A tyrosine stands in a loop of the target, a Cupin 2 conserved barrel domain protein, amid a site of acidic loops and largely nonpolar strands. The binder is a nanobody.

Target sequence: MDITRNCSQPSTEGPGEYFTGSARIDRLFDSQDEARAAAASVTFEPGARTAWHTHPLGQRLIVTCGCGLVQREGGEIEQILAGDVVWFSPGEKHWHGTTPDKAMTHIAIQEEQDGEVVTWLEHVTDEEYDPEVES

Starting nanobody: QVQLQESGGGLVQPGGSLRLSCAASGSKYVPIEMGWYRQAPGKQREQVATISRDGRPSYADSVKGRFTISRDNAKNTVYLQMNSLKPEDTAVYYCNAEFFRSPSSFYDSWGQGTQVTVSS

Folding the sequences together gives this model.
């Protein structure tokens, strides 16, 4: 049994190659032995989002604070709130982030397959990223 | 394949200066943190200086004020300017780069090392 204490690892800023705006990354756990899952907590500042991307074994998001935005290729932008759980299927092109005026934090969980964990694609343009999402 | 190529080591007198450089090539992923570590005979490898992609440095206490780290993101190259060298700085200096795959998946790569010897 191992306990990793909160604040025991440094935060990392999401690289501009894969993020628009400011995102803070706090690692939670890595793959270990035969277990392939890894997780991080990601905090998006207003206006921030990932590039489009896929995961070979899918991705779960658990929203812990605030409200944010997700979109799959060919779908509408959907709002997500603290307490929500999101599942992106293997190979499903998607992005996630927050609104122009609110911050959001989620845990991201995905698995590594044969040395691959993610395929990063193009940035989400300002035109694709609407100023506001109405329900 | 990722390769880290160090250069700039050598023999120098106490109080002298050296500049190390290290270029990263062959990765699909971006190097987010780059830096220098050193290992003297019979000792554990220790951090000397690291620098984030946005240029924020971190130094070991033993080198603050004497060493300056910098990087060129267009060339994926990190530099260490070492001034006021002391015999205690004698070690093999290793370049390290941490690469971002995803928020939960990072990996390191290490250079082969370059010898720095400070002696009278």
């Amino acid at each position: 049994m191992d306990i990793t204490r909160n604040c025991s690892q440094p935060s990392t800023e999401g690289p501009g190659e894969y993020f628009t705006g400011s995102a803070r990354i706090d690692r939670l756990f890595d793959s270990q032995d035969e277990a392939r899952a890894a997780a991080a907590s990601v905090t998006f500042e207003p206006g921030a989002r990932t590039a489009w991307h896929t995961h070979p074994l899918g991705q779960r998001l658990i929203v812990t604070c605030g409200c944010g935005l997700v979109q799959r290729e060919g779908g509408e932008i959907e709002q997500i709130l603290a307490g929500d759980v999101v599942w992106f299927s293997p190979g499903e092109k998607h992005w996630h982030g927050t609104t122009p005026d609110k911050a959001m934090t989620h845990i991201a969980i995905q698995e590594e397959q044969d040395g691959e964990v993610v395929t990063w694609l193009e940035h989400v343009t300002d035109e694709e990223y609407d100023p506001e999402v109405e329900s | 394949q990722v390769q880290l190529q160090e250069s700039g080591g050598g023999l120098v007198q106490p109080g002298g200066s050296l500049r190390l450089s290290c270029a990263a090539s062959g990765s699909k992923y971006v190097p987010i943190e780059m830096g220098w570590y050193r290992q003297a005979p019979g000792k554990q490898r220790e951090q000397v200086a690291t620098i984030s992609r946005d240029g924020r440095p971190s130094y070991a206490d033993s080198v603050k004020g004497r060493f300056t780290i910098s990087r060129d993101n267009a060339k994926n190259t990190v530099y260490l300017q070492m001034n006021s060298l002391k015999p205690e700085d004698t070690a093999v200096y290793y370049c390290n780069a941490e690469f971002f795959r995803s928020p939960s998946s990072f990996y390191d790569s290490w250079g082969q090392g370059t010898q720095v010897t400070v002696s009278s």

Numbering is sequential along each chain, with no antibody scheme. Structures and binding effects alike are computed, not measured, and may be mistaken. Each design mutates the template, the best nanobody so far.

## Design 1: P103S+S104D

In the binder's CDR3, Pro103 rests on target Ile25 and Val42, while Ser104 lies against target Ala38, Ala39 and Ala40 and hydrogen-bonds to Gln110. Relative to the template, P103S+S104D is predicted to bind worse.

Ser103 loses Val42, although Asp104 keeps the serine's partners. Losing proline's rigidity or placing a charge against alanines could each be costly. The template stays.

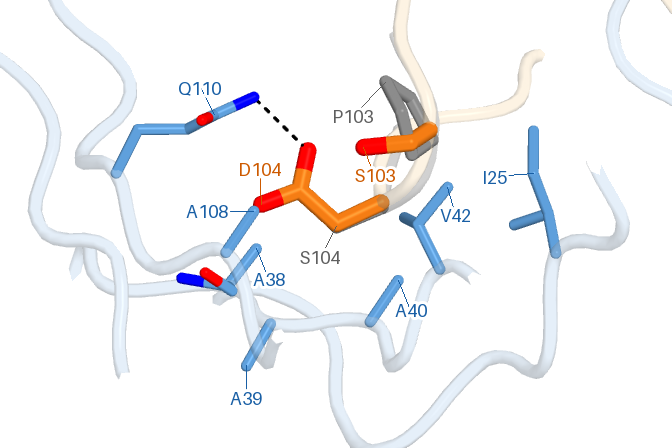
P103S+S104D near target Ile25, Val42, Ala38 to Ala40 and Gln110, with old side chains gray, new ones orange and target residues blue. These views use one predicted model apiece and draw its polar contacts as dashes; the text counts only contacts that most of the models share.

## Design 2: E98M+S102T

Also in CDR3, Glu98 forms a salt bridge with target Arg27, and Ser102 touches target Val118. Assessed for binding, the E98M+S102T variant is predicted to hold about as strongly as the template.

Met98 finds no lasting partner, while Thr102 adds target Val117. Either the salt bridge is worth little or the added packing offsets its loss. Neither mutation is kept.

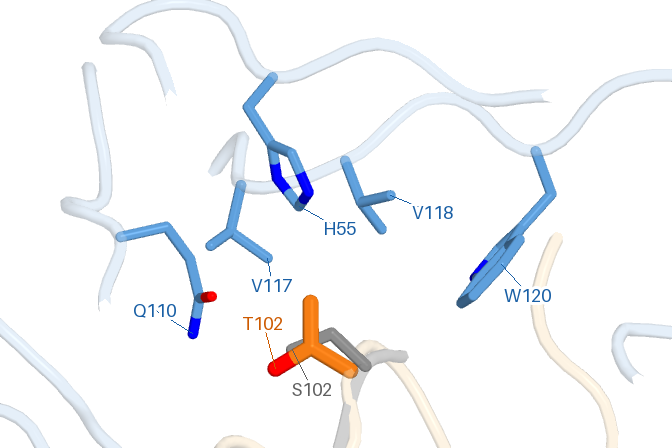
S102T beside target Val117 and Val118.

## Design 3: F100M+S104A

CDR3's Phe100 nestles among target Pro15, Tyr18, Phe19, Ile25 and Trp120. Ser104 sits on the target's alanines, bonded to Gln110. F100M+S104A is expected to strengthen binding.

Met100 gives up Phe19 and Trp120 but gains target Thr12 and a hydrogen bond from its own backbone to Tyr18. Ala104 keeps the alanine contacts without the Gln110 bond. A flexible chain may let the loop settle, and a methyl suits a nonpolar patch, but the effects cannot be separated. This becomes the template.

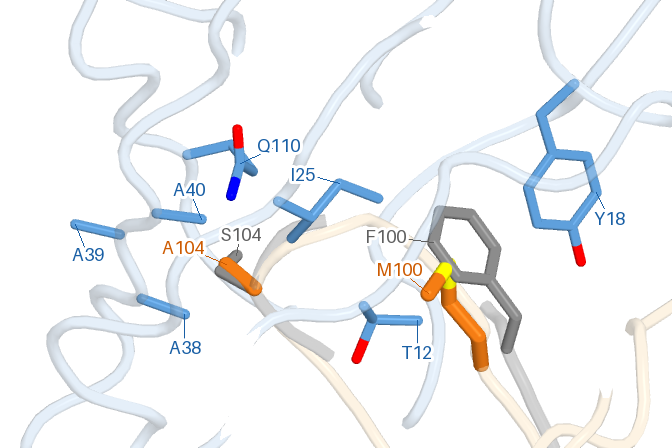
F100M+S104A among target Thr12, Tyr18, Ile25, Ala38 to Ala40 and Gln110.

## Design 4: R53V+F106I

Arg53 in CDR2 pairs with target Glu17, and Phe106 in CDR3 leans on target Arg27. Where R53V+F106I is made, predicted affinity falls sharply.

Val53 makes no stable contact. Ile106 still meets Arg27, and binder Ser105 gains a bond to target Asp30, but the Glu98 salt bridge and Arg101's contact with target Val117 disappear. Valine is probably too short and nonpolar for Glu17, and isoleucine lacks a flat face for arginine. The template stands.

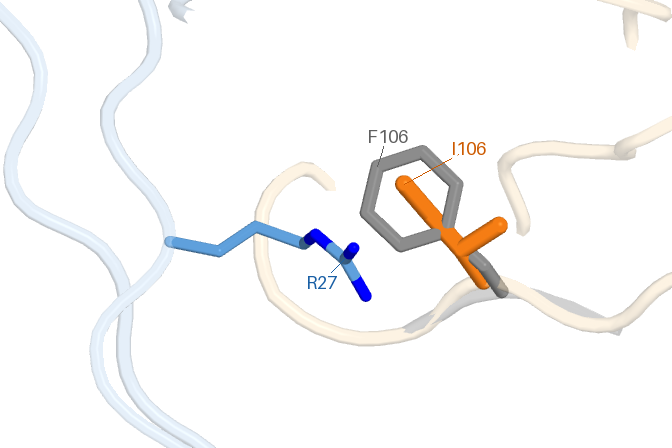
F106I against target Arg27.

## Design 5: R101K+F106Y

CDR3's Arg101 forms a salt bridge with target Glu112, bonds to the Gly115 backbone, touches Val117 and uses its own backbone to bond to Trp120. Phe106 lies on target Arg27. The computed binding verdict for R101K+F106Y is an improvement.

Lys101 preserves all of these contacts. Tyr106 stays on Arg27 and adds a backbone hydrogen bond to target Asp30, while binder Ser102 loosens from target Val118. Retaining the charge and the ring may allow a slightly different, better seating of the loop. Both mutations carry forward.

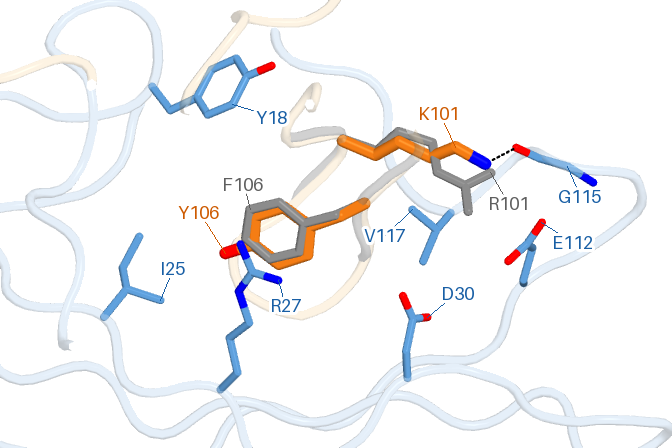
R101K+F106Y with target Arg27, Asp30, Glu112, Gly115 and Val117.

## Design 6: Y29R+R53Q

Tyr29 in CDR1 hydrogen-bonds to target Glu116, and Arg53 pairs with target Glu17. With Y29R+R53Q, modelled binding drops steeply.

Arg29 takes over Glu17, leaving Gln53 without a regular partner. Binder Lys28 loses its salt bridge to Glu116, and binder Val30 loses its Glu17 contact and its backbone bond to target Tyr18. Relocating the charge seems to pull CDR1 out of place. The template is unchanged.

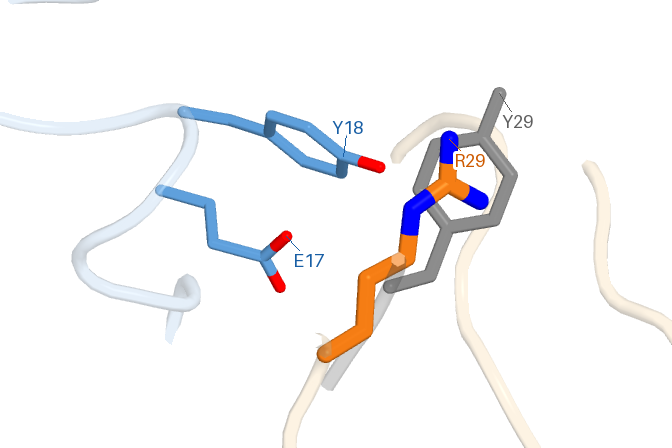
Y29R near target Glu17 and Tyr18, with the old binder laid onto the new pose.

## Design 7: V30M+K101Y

CDR1's Val30 fits against target Pro15, Glu17 and Tyr18, with a backbone bond to Tyr18. Lys101 engages target Glu112, Gly115, Val117 and Trp120. Relative to the template, V30M+K101Y is expected to bind far worse.

No reliable binding pose emerges, so new contacts cannot be read. Tyrosine cannot replace the salt bridge, and methionine may crowd the target loop. Both are dropped.

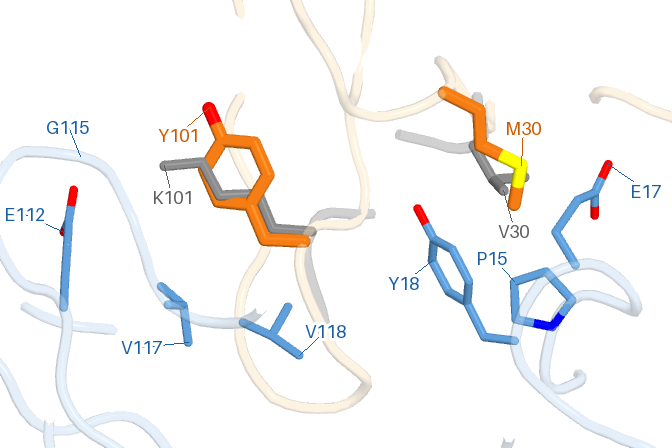
V30M+K101Y near target Pro15, Glu17, Tyr18, Glu112 and Val117.

## Design 8: K101F+Y106Q

Lys101 supplies the charge facing target Glu112, and Tyr106 contacts target Arg27 and Asp30. The K101F+Y106Q variant is predicted to bind much less strongly than the template.

Its placement is uncertain. Again a ring replaces the positive charge at 101, a plausible cause, though the loss of the ring at 106 may contribute. The template stays.

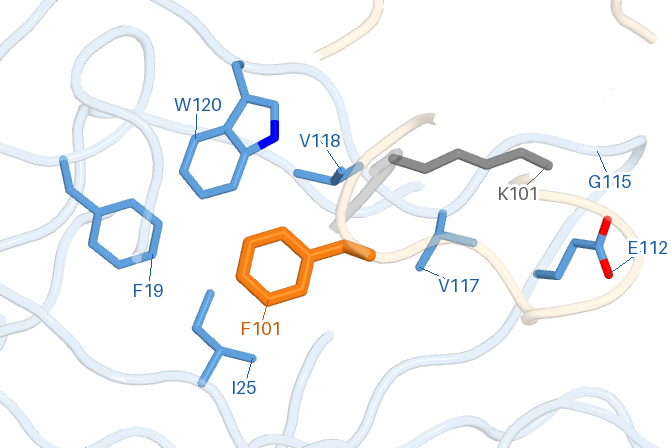
K101F beside target Glu112, Gly115, Val117 and Trp120.

## Design 9: E98K+A104R

Glu98 pairs with target Arg27, and Ala104 sits on target Ala38 to Ala40. The prediction is that E98K+A104R greatly weakens binding.

No convincing complex results. Lysine could repel Arg27, a harsher change than the neutral methionine of design 2, and arginine probably overfills the space at 104. Neither is adopted.

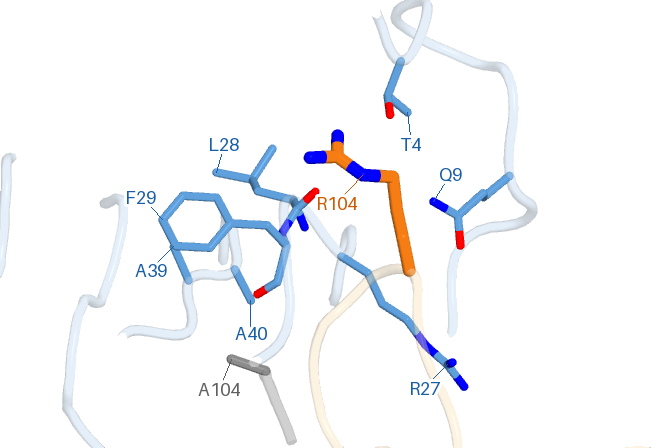
A104R near target Arg27, Phe29, Ala39 and Ala40, with the variant laid onto the template's pose.

## Design 10: I32V+R53Y

Ile32 in CDR1 only grazes target Thr12 and Pro15, while Arg53 holds its salt bridge to target Glu17. Where I32V+R53Y is made, computed affinity climbs.

Val32 makes no consistent contact. Tyr53 lies on Pro15 and hydrogen-bonds to Glu17 and the target's Gly16 backbone. Binder Ser105 gains a bond to target Asp30, although binder Asp54 now sits near the like-charged target Glu13. Tyrosine plausibly suits this loop by combining a ring for the proline with a hydroxyl for polar partners, but Val32's share is unknown. This is the new template.

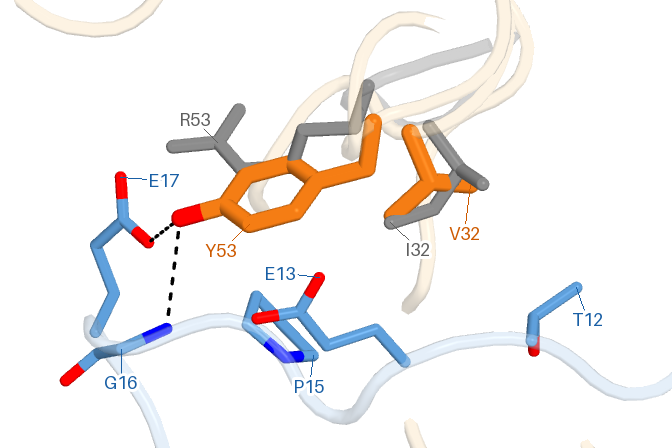
I32V+R53Y along target Thr12, Glu13, Pro15, Gly16 and Glu17.

## Design 11: M100Y+S102D

Met100 contacts target Pro15, Tyr18 and Ile25, with its backbone bonded to Tyr18. Ser102 just brushes target Gln110, Val117, Val118 and Trp120. For M100Y+S102D, the predicted verdict is much worse binding.

Tyr100 reaches Trp120 but loses the backbone bond, which Phe100 also lacks. Asp102 bonds to Gln110 and presses on the valines. Elsewhere, the binder's bonds to target Gly16 and Asp30 vanish. A bulky ring, or an acid near acidic loops, may shift the whole fit. The template stands.

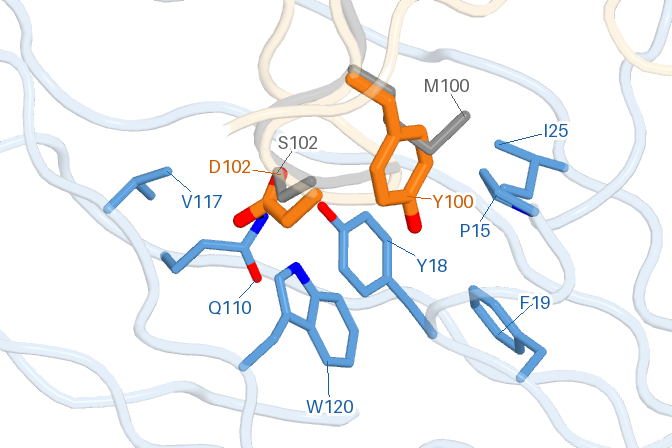
M100Y+S102D among target Pro15, Tyr18, Ile25, Gln110, Val117 and Trp120.

## Design 12: D54G+R56I

In CDR2, Asp54 lies close to target Glu13, and Arg56 bonds to the backbone of target Ser11. With D54G+R56I, modelled binding holds about steady.

Gly54 hardly meets Glu13, which binder Tyr53 now touches, and Ile56 has no settled contact. Relieving repulsion may balance the lost bond, or both may matter little. The template is retained.

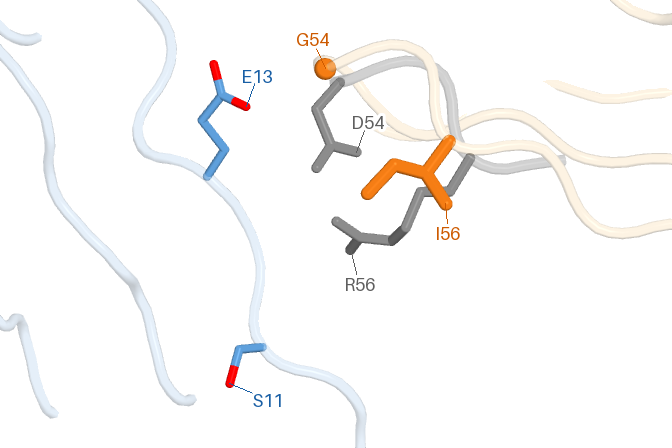
D54G+R56I beside target Ser11 and Glu13.

## Design 13: V30P+R56I

Val30 touches target Pro15, Glu17 and Tyr18 and bonds to Tyr18 through its backbone. Arg56 bonds to target Ser11. Relative to the template, V30P+R56I is predicted to bind far worse.

Pro30 keeps the packing but loses the backbone bond, and Ile56 again lacks a partner. The bonds from binder Tyr29 to target Glu116 and binder Tyr106 to target Asp30 also go. Since design 12 tolerates R56I, suspicion falls on proline, which has no amide hydrogen and constrains the loop. Neither mutation is kept.

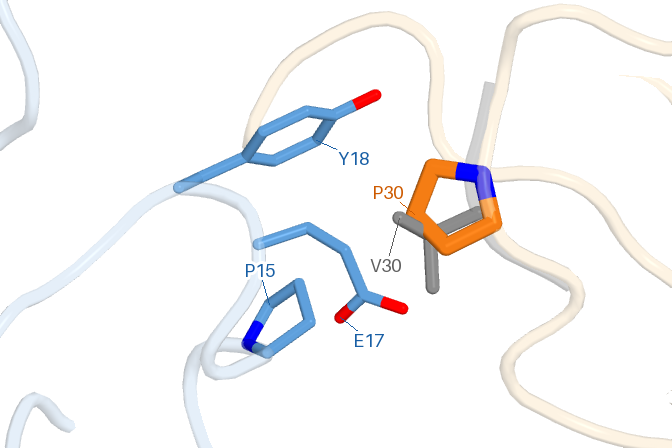
V30P against target Pro15, Glu17 and Tyr18.

## Design 14: K28H+S105M

Lys28 in CDR1 forms a salt bridge with target Glu116, and Ser105 in CDR3 bonds to target Asp30. The K28H+S105M variant is expected to bind less strongly than the template.

His28 merely skims target Tyr18. Met105 reaches target Ala38, Glu112 and Val117, but both its own position and binder Tyr106 lose their Asp30 bonds. The new packing apparently cannot repay the lost polar contacts. The template stays.

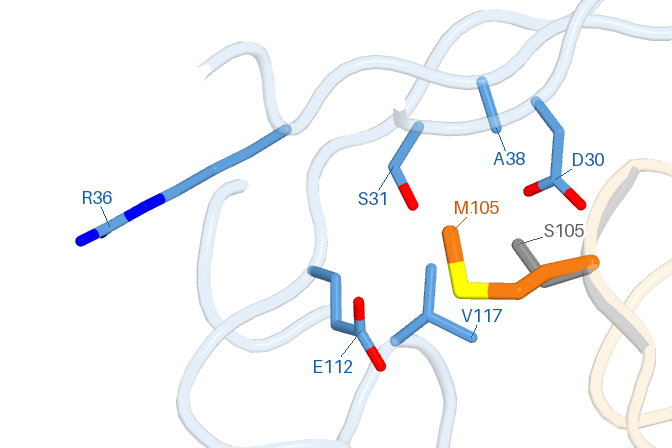
S105M near target Asp30, Ala38, Glu112 and Val117.

## Design 15: Y29M+A104L

Tyr29 bonds to target Glu116, and Ala104 rests on the target's alanine stretch. The prediction is that Y29M+A104L weakens binding severely.

No trustworthy pose is found. Methionine lacks the hydroxyl for Glu116, and leucine, though nonpolar, may be too large for 104. Both are discarded.

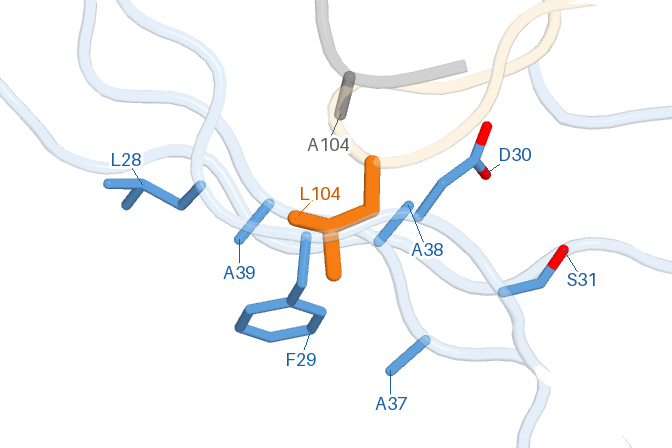
A104L near target Phe29, Asp30, Ala38 and Ala39, with the variant laid onto the template's pose.

## Design 16: A104R+Y106D

Ala104 faces target Ala38 to Ala40, while Tyr106 lies on target Arg27 and bonds to Asp30 through its backbone. Where A104R+Y106D is made, predicted affinity plunges.

The pose is again unresolved. Every design with arginine or leucine at 104 fares this way, suggesting crowding, though each carries another mutation. Here Asp106 also removes the ring and could repel Asp30. The template is unchanged.

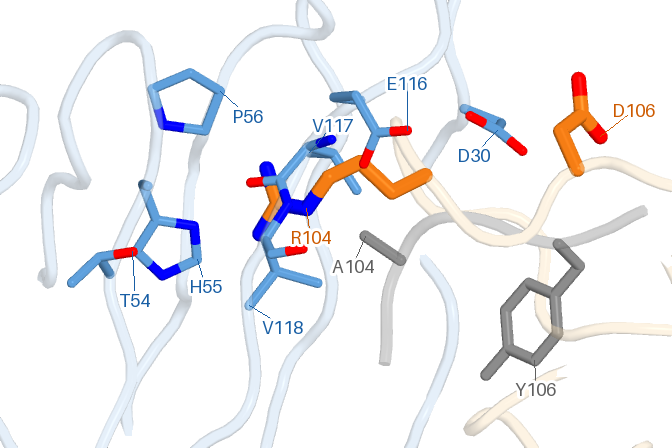
A104R+Y106D with target Asp30, His55, Glu116 and Val117, the variant laid onto the template's pose.

## Design 17: Y53F+Y106F

Tyr53 covers target Pro15 and bonds to Gly16 and Glu17. Tyr106 contacts target Arg27 and Asp30. The computed verdict for Y53F+Y106F is worse binding.

Phe53 keeps only Pro15, whereas Phe106 retains both partners. The hydroxyl at 53 is therefore the likelier loss, although both are removed together. The template stands.

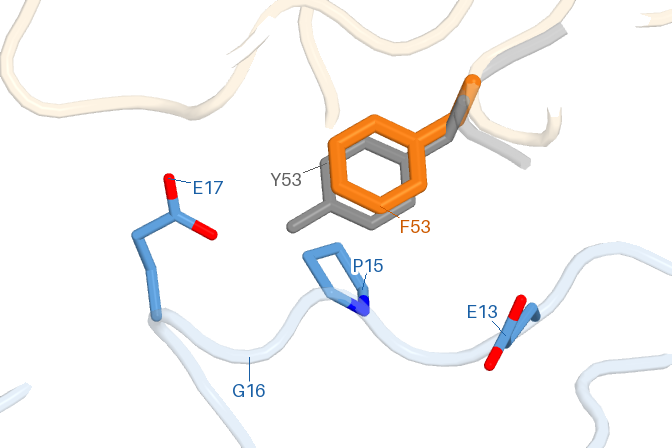
Y53F beside target Pro15, Gly16 and Glu17.

## The resulting nanobody

The best overall is design 10, carrying I32V+R53Y+F100M+R101K+S104A+F106Y. It is predicted to bind far better than the starting nanobody, with a confidently modelled interface.

Final sequence: QVQLQESGGGLVQPGGSLRLSCAASGSKYVPVEMGWYRQAPGKQREQVATISYDGRPSYADSVKGRFTISRDNAKNTVYLQMNSLKPEDTAVYYCNAEFMKSPASYYDSWGQGTQVTVSS

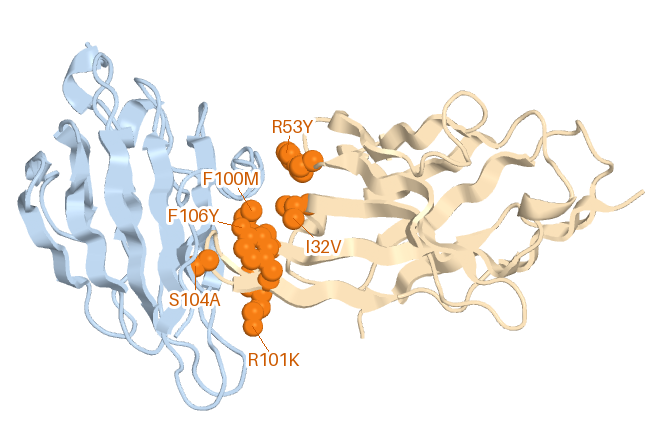
The whole final complex, with the target pale blue, the binder pale orange and side chains that differ from the start as orange spheres.

## What this target wants

Because mutations come in pairs, preferences at single positions are inferences. In CDR3, the predictions favor flexible Met100 against target Pro15, Tyr18 and Ile25, a positive charge at 101 for target Glu112, and Pro103 on target Phe19, Ile25 and Val42. They also favor small Ala104 on the target's alanines, Ser105 for target Asp30, and an aromatic ring at 106 over target Arg27.

In CDR1, they favor Lys28 and Tyr29 facing target Glu116, and compact Val30 with its backbone free to bond to target Tyr18. In CDR2, they favor Tyr53, whose ring and hydroxyl both appear useful along target Pro15 to Glu17. Binder positions 54 and 56 look more forgiving, as do methionine at 98 and threonine at 102 when made together.

The predictions argue against bulk or charge at 104, rings at 101, proline at 30, lysine opposite target Arg27, and added side-chain packing that costs the surrounding hydrogen bonds.